Designing a minibinder against N-acetylglutamate synthase

How can a small helical protein grip a β-sheet on which oily and charged side chains lie side by side? This site on N-acetylglutamate synthase poses that problem: covering nonpolar surface is generally favorable, but stripping water from a charge is costly unless it finds a partner. All structures and binding outcomes here are computed, and none comes from a measurement.

Target sequence: MARSLDGLVLAPVADQAPGQVGTRTRFTYHEKDGEIWAEYTGGDVVRGHLVGTREGDRLDFRYVQLKEDGTTSSGHCVSTVVELPDGRVRLEESWEWESQAGSGTSVVEQVTAHEH

Starting binder: GEGAAPLTPEQQRYADEEEEFLRDLLRRAYRRGTLSAGMLEAVRVVIEAMPPSPQREALLRAHESAVRRREANQ

Each variant is made from the best design so far and compared with it. Mutations are always in the binder and are dropped unless stated otherwise.

Q: Tyr14, in helix 1, hydrogen-bonds to target Arg62 and the Gly75 backbone and rests against His76 and Glu98. Binder Gly38, in helix 2, grazes target Trp37. Estimate whether Tyr14→Gln with Gly38→Phe improves, impairs or maintains binding.

A: It likely impairs binding severely, and the binder can no longer be placed reliably. Losing the tyrosine ring or adding bulk at position 38 could be responsible.

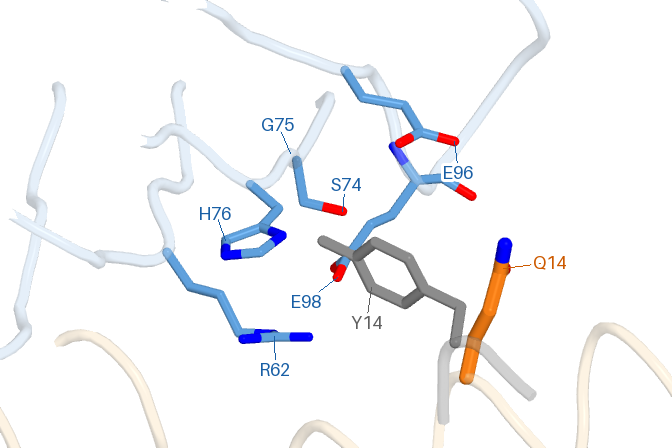
Tyr14→Gln near target Arg62, His76 and Glu98, with the old side chain gray, the new one orange and target residues blue. The close-ups each come from a single predicted structure, whose polar contacts are dashed; the text follows the consensus of the predictions, so the two can differ.

Q: Tyr14→Arg alone replaces the ring lying against target Arg62 and His76. How would you describe its impact on binding?

A: Negative, most likely. Arg14 forms a salt bridge with target Glu96 but keeps none of the tyrosine's contacts. A flexible ion pair seems a poor trade for a ring that both packs and hydrogen-bonds.

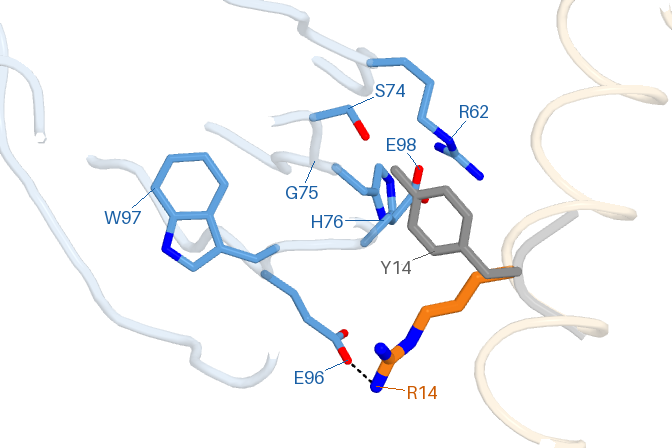
Tyr14→Arg with target Arg62, Glu96 and Glu98.

Q: In helix 1, Phe21 covers target Gly52, Asp60 and Arg62, while Leu25 meets target Val51 and Gly52. Is the variant with Phe21→Leu and Leu25→Glu a tighter or a looser binder than the best design so far?

A: Far looser, by prediction, with no dependable bound arrangement. Glycine leaves room on a sheet for large nonpolar groups, so the smaller side chain, the new charge or both probably suit this patch badly.

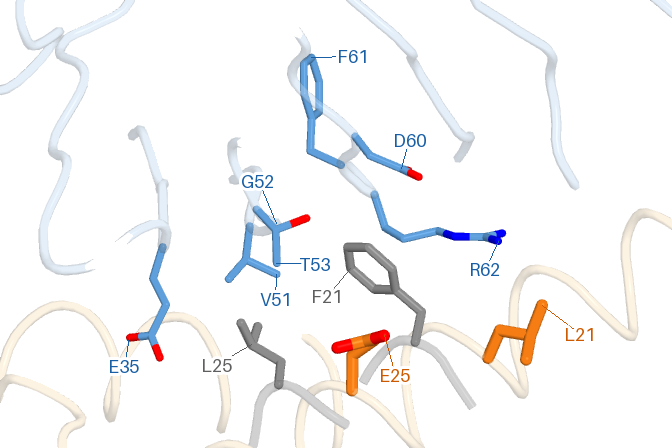
Phe21→Leu and Leu25→Glu, laid onto the earlier design's pose, near target Val51, Gly52 and Arg62.

Q: Tyr14→Glu changes the residue nestled among target Arg62, His76 and Glu98, and Gly38→Pro changes one that skims target Trp37. Does the pair strengthen binding?

A: No, predicted binding gets weaker. Glu14 lies near target Glu96 and Glu98, which plausibly repel it, while Pro38 still only skims the tryptophan. The binder also shifts, and either mutation may contribute.

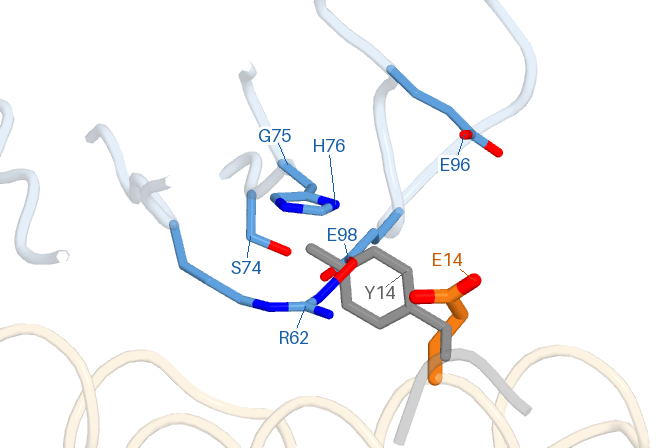
Tyr14→Glu beside target Arg62, Glu96 and Glu98.

Q: Glu17, in helix 1, makes only glancing contact with target Arg62. Should Glu17→Lys be considered a gain-of-binding variant?

A: No, it is predicted to lose binding. Lys17 is equally peripheral, and binder Ala42 loses contact with target Val51. Because charges act at a distance, a positive one near the arginine may be unfavorable even without close contact.

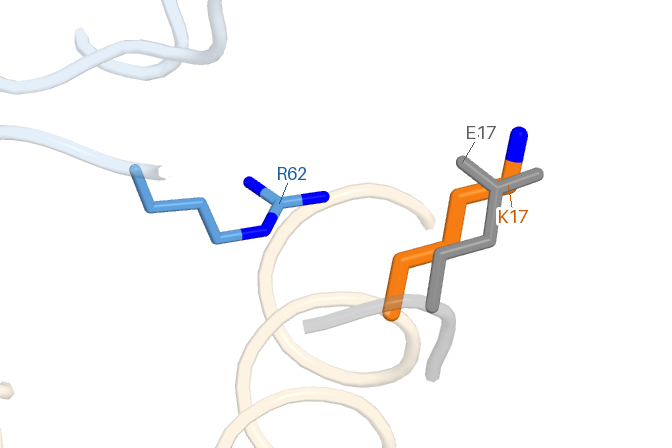
Glu17→Lys near target Arg62.

Q: Glu10, in helix 1, has no lasting target contact, and Val46, in helix 2, leans on target Val51. Estimate whether Glu10→Gln with Val46→Leu improves, impairs or maintains binding.

A: It likely improves binding, and both mutations are carried forward. Leu46 reaches target His49, Arg62 and Val64, while Gln10 remains unengaged. The longer leucine may fill the interface better, though removing a negative charge from a helix that passes target glutamates could also help.

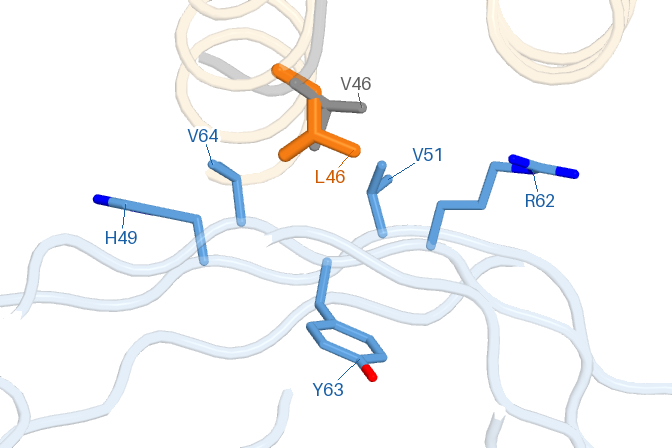
Val46→Leu among target His49, Val51, Arg62 and Val64.

Q: Glu20, in helix 1, has no regular partner on the target, and Val45, in helix 2, touches target His49. How would you describe the impact of Glu20→Pro with Val45→Ala on binding?

A: Positive, most likely, and both are kept. Ala45 still touches the histidine, and Pro20 stays off the interface. Binder Gln10 now hydrogen-bonds to the backbone of target Glu98 and Gln100, while binder Glu17, Phe21 and Leu46 lose contacts with target Arg62, Val51 and His49, respectively. Proline often bends a helix and may reseat this one, but its effect cannot be separated from the alanine's.

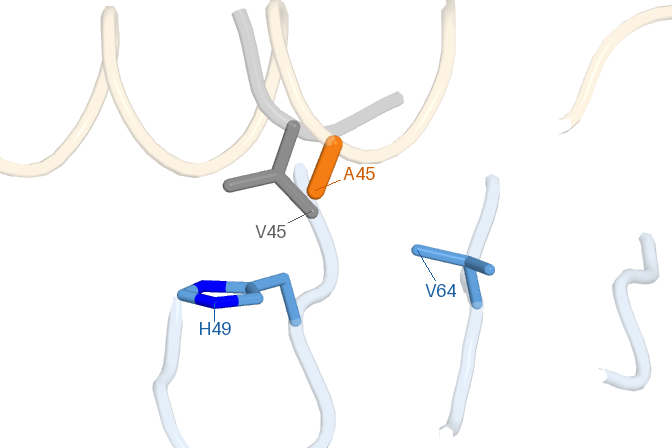
Val45→Ala beside target His49 and Val64.

Q: Glu18, in helix 1, forms a salt bridge with target Arg62 while sitting near the like charge of target Glu98. Is the Glu18→Phe variant a tighter or a looser binder than the best design so far?

A: It is predicted to be much looser, and no convincing complex emerges. Phenylalanine cannot balance the arginine's charge, so the result suggests that the glutamate's salt bridge outweighs the nearby repulsion.

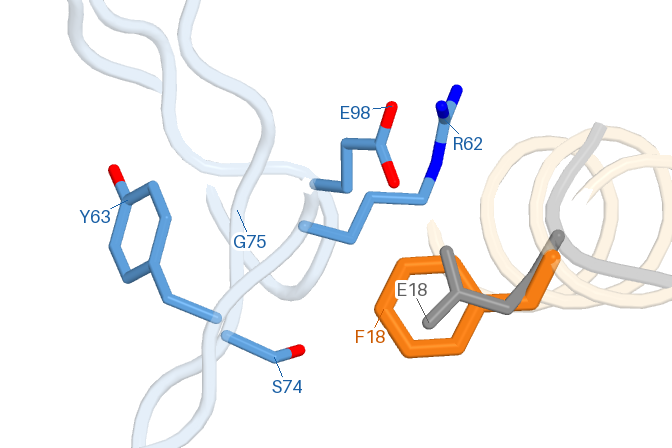
Glu18→Phe with target Arg62, Ser74 and Glu98.

Q: Binder Gln10 lies against target Gln100 and hydrogen-bonds to the backbone of the loop that carries it. Does Gln10→Val strengthen binding?

A: No, computed binding stays about the same, and glutamine is retained. Val10 merely brushes target Glu98, while binder Leu46 regains target His49. The loop hydrogen bonds may be worth little, or the regained packing may offset their loss.

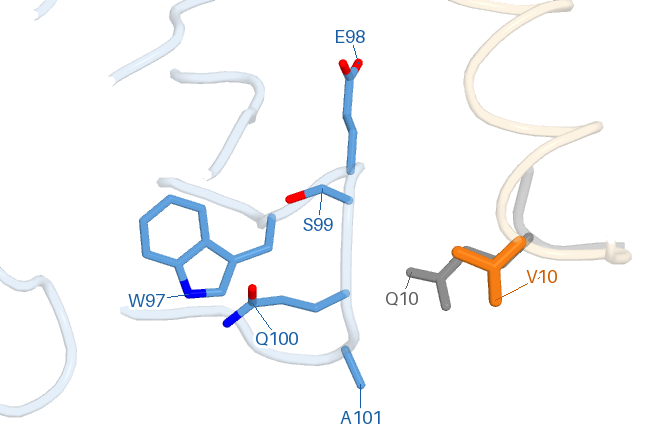
Gln10→Val near target Glu98, Ser99 and Gln100.

Q: Binder Tyr14 now hydrogen-bonds to target Ser74 and lies against Glu98 and Ser99. Should Tyr14→Gly be considered a gain-of-binding variant?

A: No, the predicted loss is large. Gly14 scarcely reaches target Arg62 and Glu98, and binder Gln10 releases the target loop. Glycine probably leaves a gap where the ring was and may also loosen the helix.

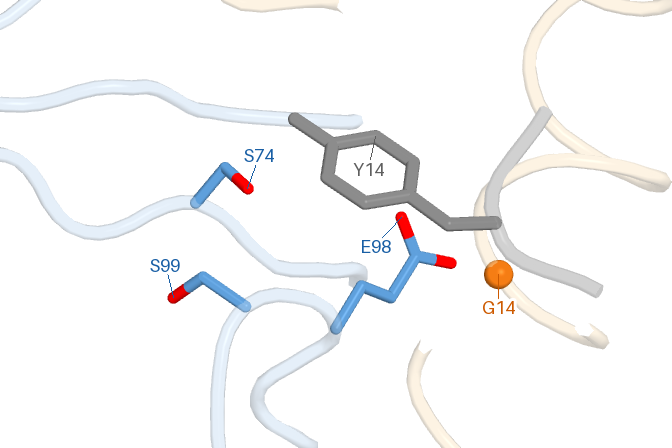
Tyr14→Gly with target Ser74, Glu98 and Ser99.

Q: Ser36, in the loop before helix 2, touches target Trp37, and Met39, within that helix, meets target Glu35 and Trp37. Estimate whether Ser36→Leu with Met39→Tyr improves, impairs or maintains binding.

A: It likely maintains binding, and neither is kept. Both new residues touch the tryptophan, and Tyr39 also reaches target Val51 and hydrogen-bonds to Glu35. Binder Thr34 loses its own bond to that glutamate, so the changes may cancel.

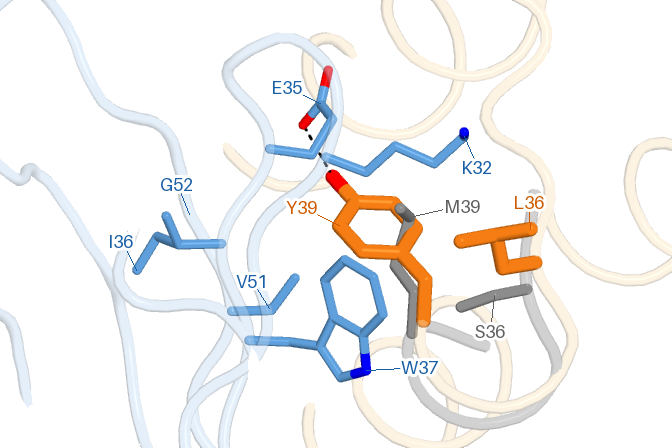
Met39→Tyr and Ser36→Leu near target Glu35, Trp37 and Val51.

Q: Ala29, in helix 1, just grazes target Glu35, which binder Met39 contacts along with target Trp37. How would you describe the impact of Ala29→Leu with Met39→Phe on binding?

A: Strongly negative, most likely. Leu29 presses against target Glu35, Phe39 meets target Trp37 and Val51, and binder Gln10 loses its loop contacts. Possibly leucine crowds the glutamate while phenylalanine, unlike tyrosine, offers it no hydrogen bond.

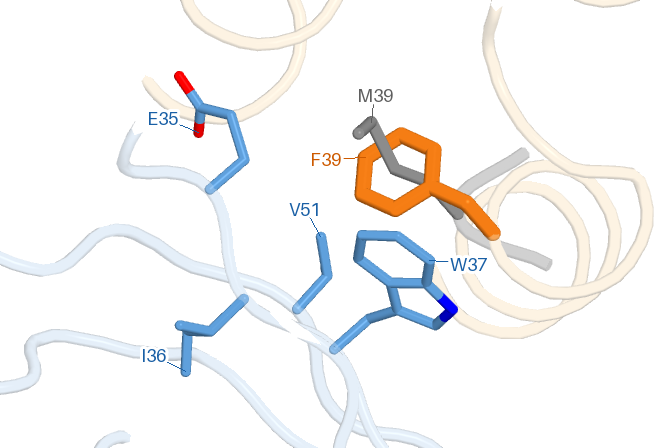
Met39→Phe beside target Glu35, Trp37 and Val51.

Q: Arg28, in helix 1, forms a salt bridge with target Glu35 and hydrogen-bonds to the Asp33 backbone. Binder Gly38 lies at the fringe of target Trp37. Does Arg28→His with Gly38→Val give a tighter or a looser binder?

A: A far looser one is predicted, and its position on the target is uncertain. Histidine, shorter and mostly neutral, probably cannot replace the arginine, but a branched side chain at position 38 could equally be to blame.

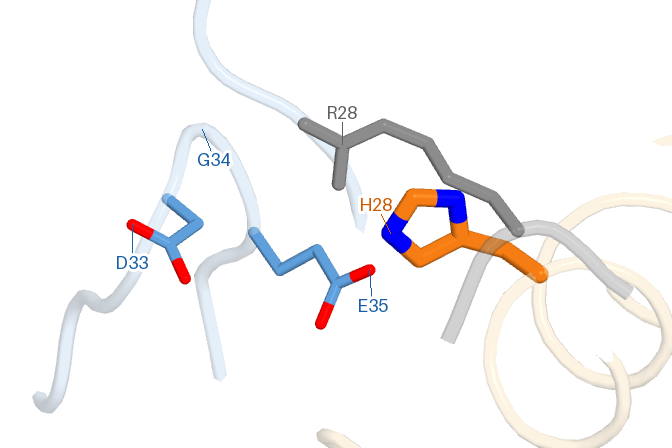
Arg28→His, laid onto the earlier design's pose, near target Asp33, Gly34 and Glu35.

Q: Arg70, in helix 3, makes no sustained contact with the target. Does Arg70→Trp strengthen binding?

A: Yes, it strengthens predicted binding and is carried forward. Trp70 also stays clear of the target, and binder Ser36 loses touch with target Trp37. The contacts do not explain this gain.

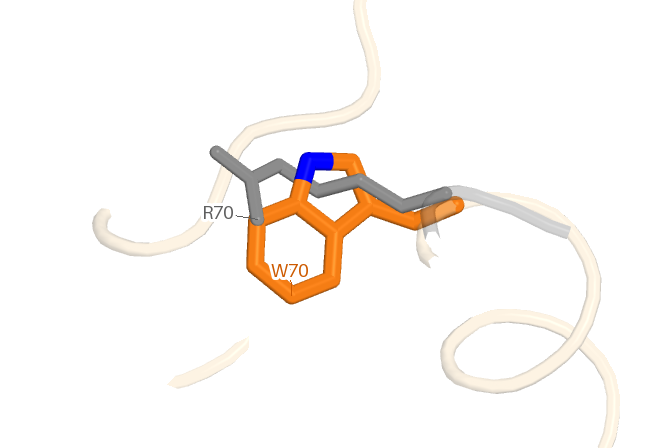
Arg70→Trp, with no target residue near enough to draw.

Q: Binder Phe21 rests on target Gly52, Asp60, Phe61 and Arg62, and binder Leu25 on target Glu35, Val51 and Gly52. Should Phe21→Gln with Leu25→Lys be considered a gain-of-binding variant?

A: No, modelled binding falls sharply, leaving no trustworthy placement. Despite the target acids nearby, these polar side chains probably cannot replace nonpolar cover over the sheet.

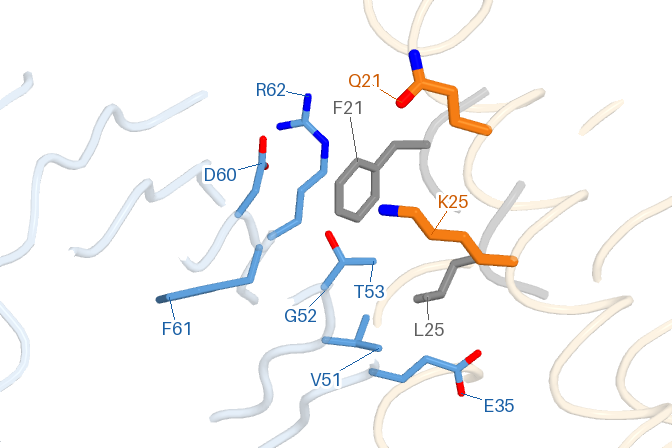
Leu25→Lys and Phe21→Gln near target Glu35, Val51, Gly52 and Asp60.

Q: Binder Gln10 hydrogen-bonds to the backbone of target Gln100, and binder Glu18 pairs with target Arg62. Estimate whether Gln10→Glu with Glu18→Arg improves, impairs or maintains binding.

A: It likely impairs binding greatly. Glu10 leaves the target loop, and Arg18 forms a salt bridge with target Glu98 but lies against the like charge of target Arg62. Since valine is tolerated at position 10, trading the Arg62 salt bridge for a repulsion seems the likelier cause, though the new acid could contribute.

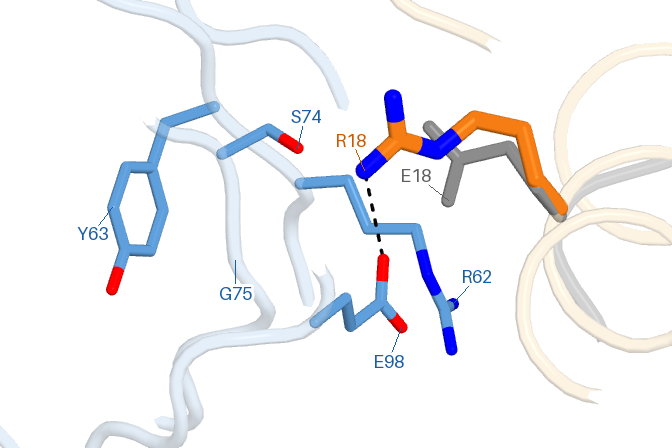
Glu18→Arg with target Arg62, Ser74 and Glu98.

The best design overall carries Glu10→Gln, Glu20→Pro, Val45→Ala, Val46→Leu and Arg70→Trp. It is predicted to bind far better than the start, with a confidently modelled interface.

Final binder: GEGAAPLTPQQQRYADEEEPFLRDLLRRAYRRGTLSAGMLEAVRALIEAMPPSPQREALLRAHESAVRRWEANQ

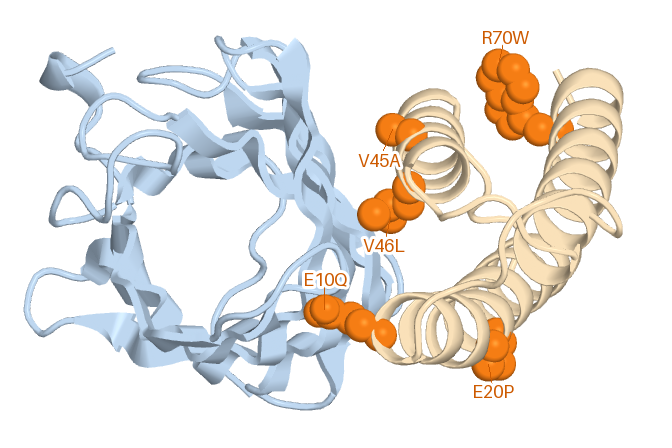
The final complex, with the target pale blue, the binder pale orange and side chains that differ from the start as orange spheres.

The predictions favor a binder whose helix 1 presents tyrosine at 14 for target Ser74 and Glu98, glutamate at 18 for target Arg62, and large nonpolar residues at 21 and 25 over target Val51 and Gly52. On helix 2 they favor leucine at 46 against target Val51 and Val64, and alanine at 45 against target His49, though each, like binder Pro20, is tested only alongside another mutation. Binder position 10 accepts glutamine or valine, and the benefit of Trp70 is unexplained. The predictions disfavor positive charge at 17 and probably 18, polar replacements within the 21 and 25 pair, and Leu29 combined with Phe39. Keeping binder Arg28 and Gly38 looks prudent, although neither is changed alone.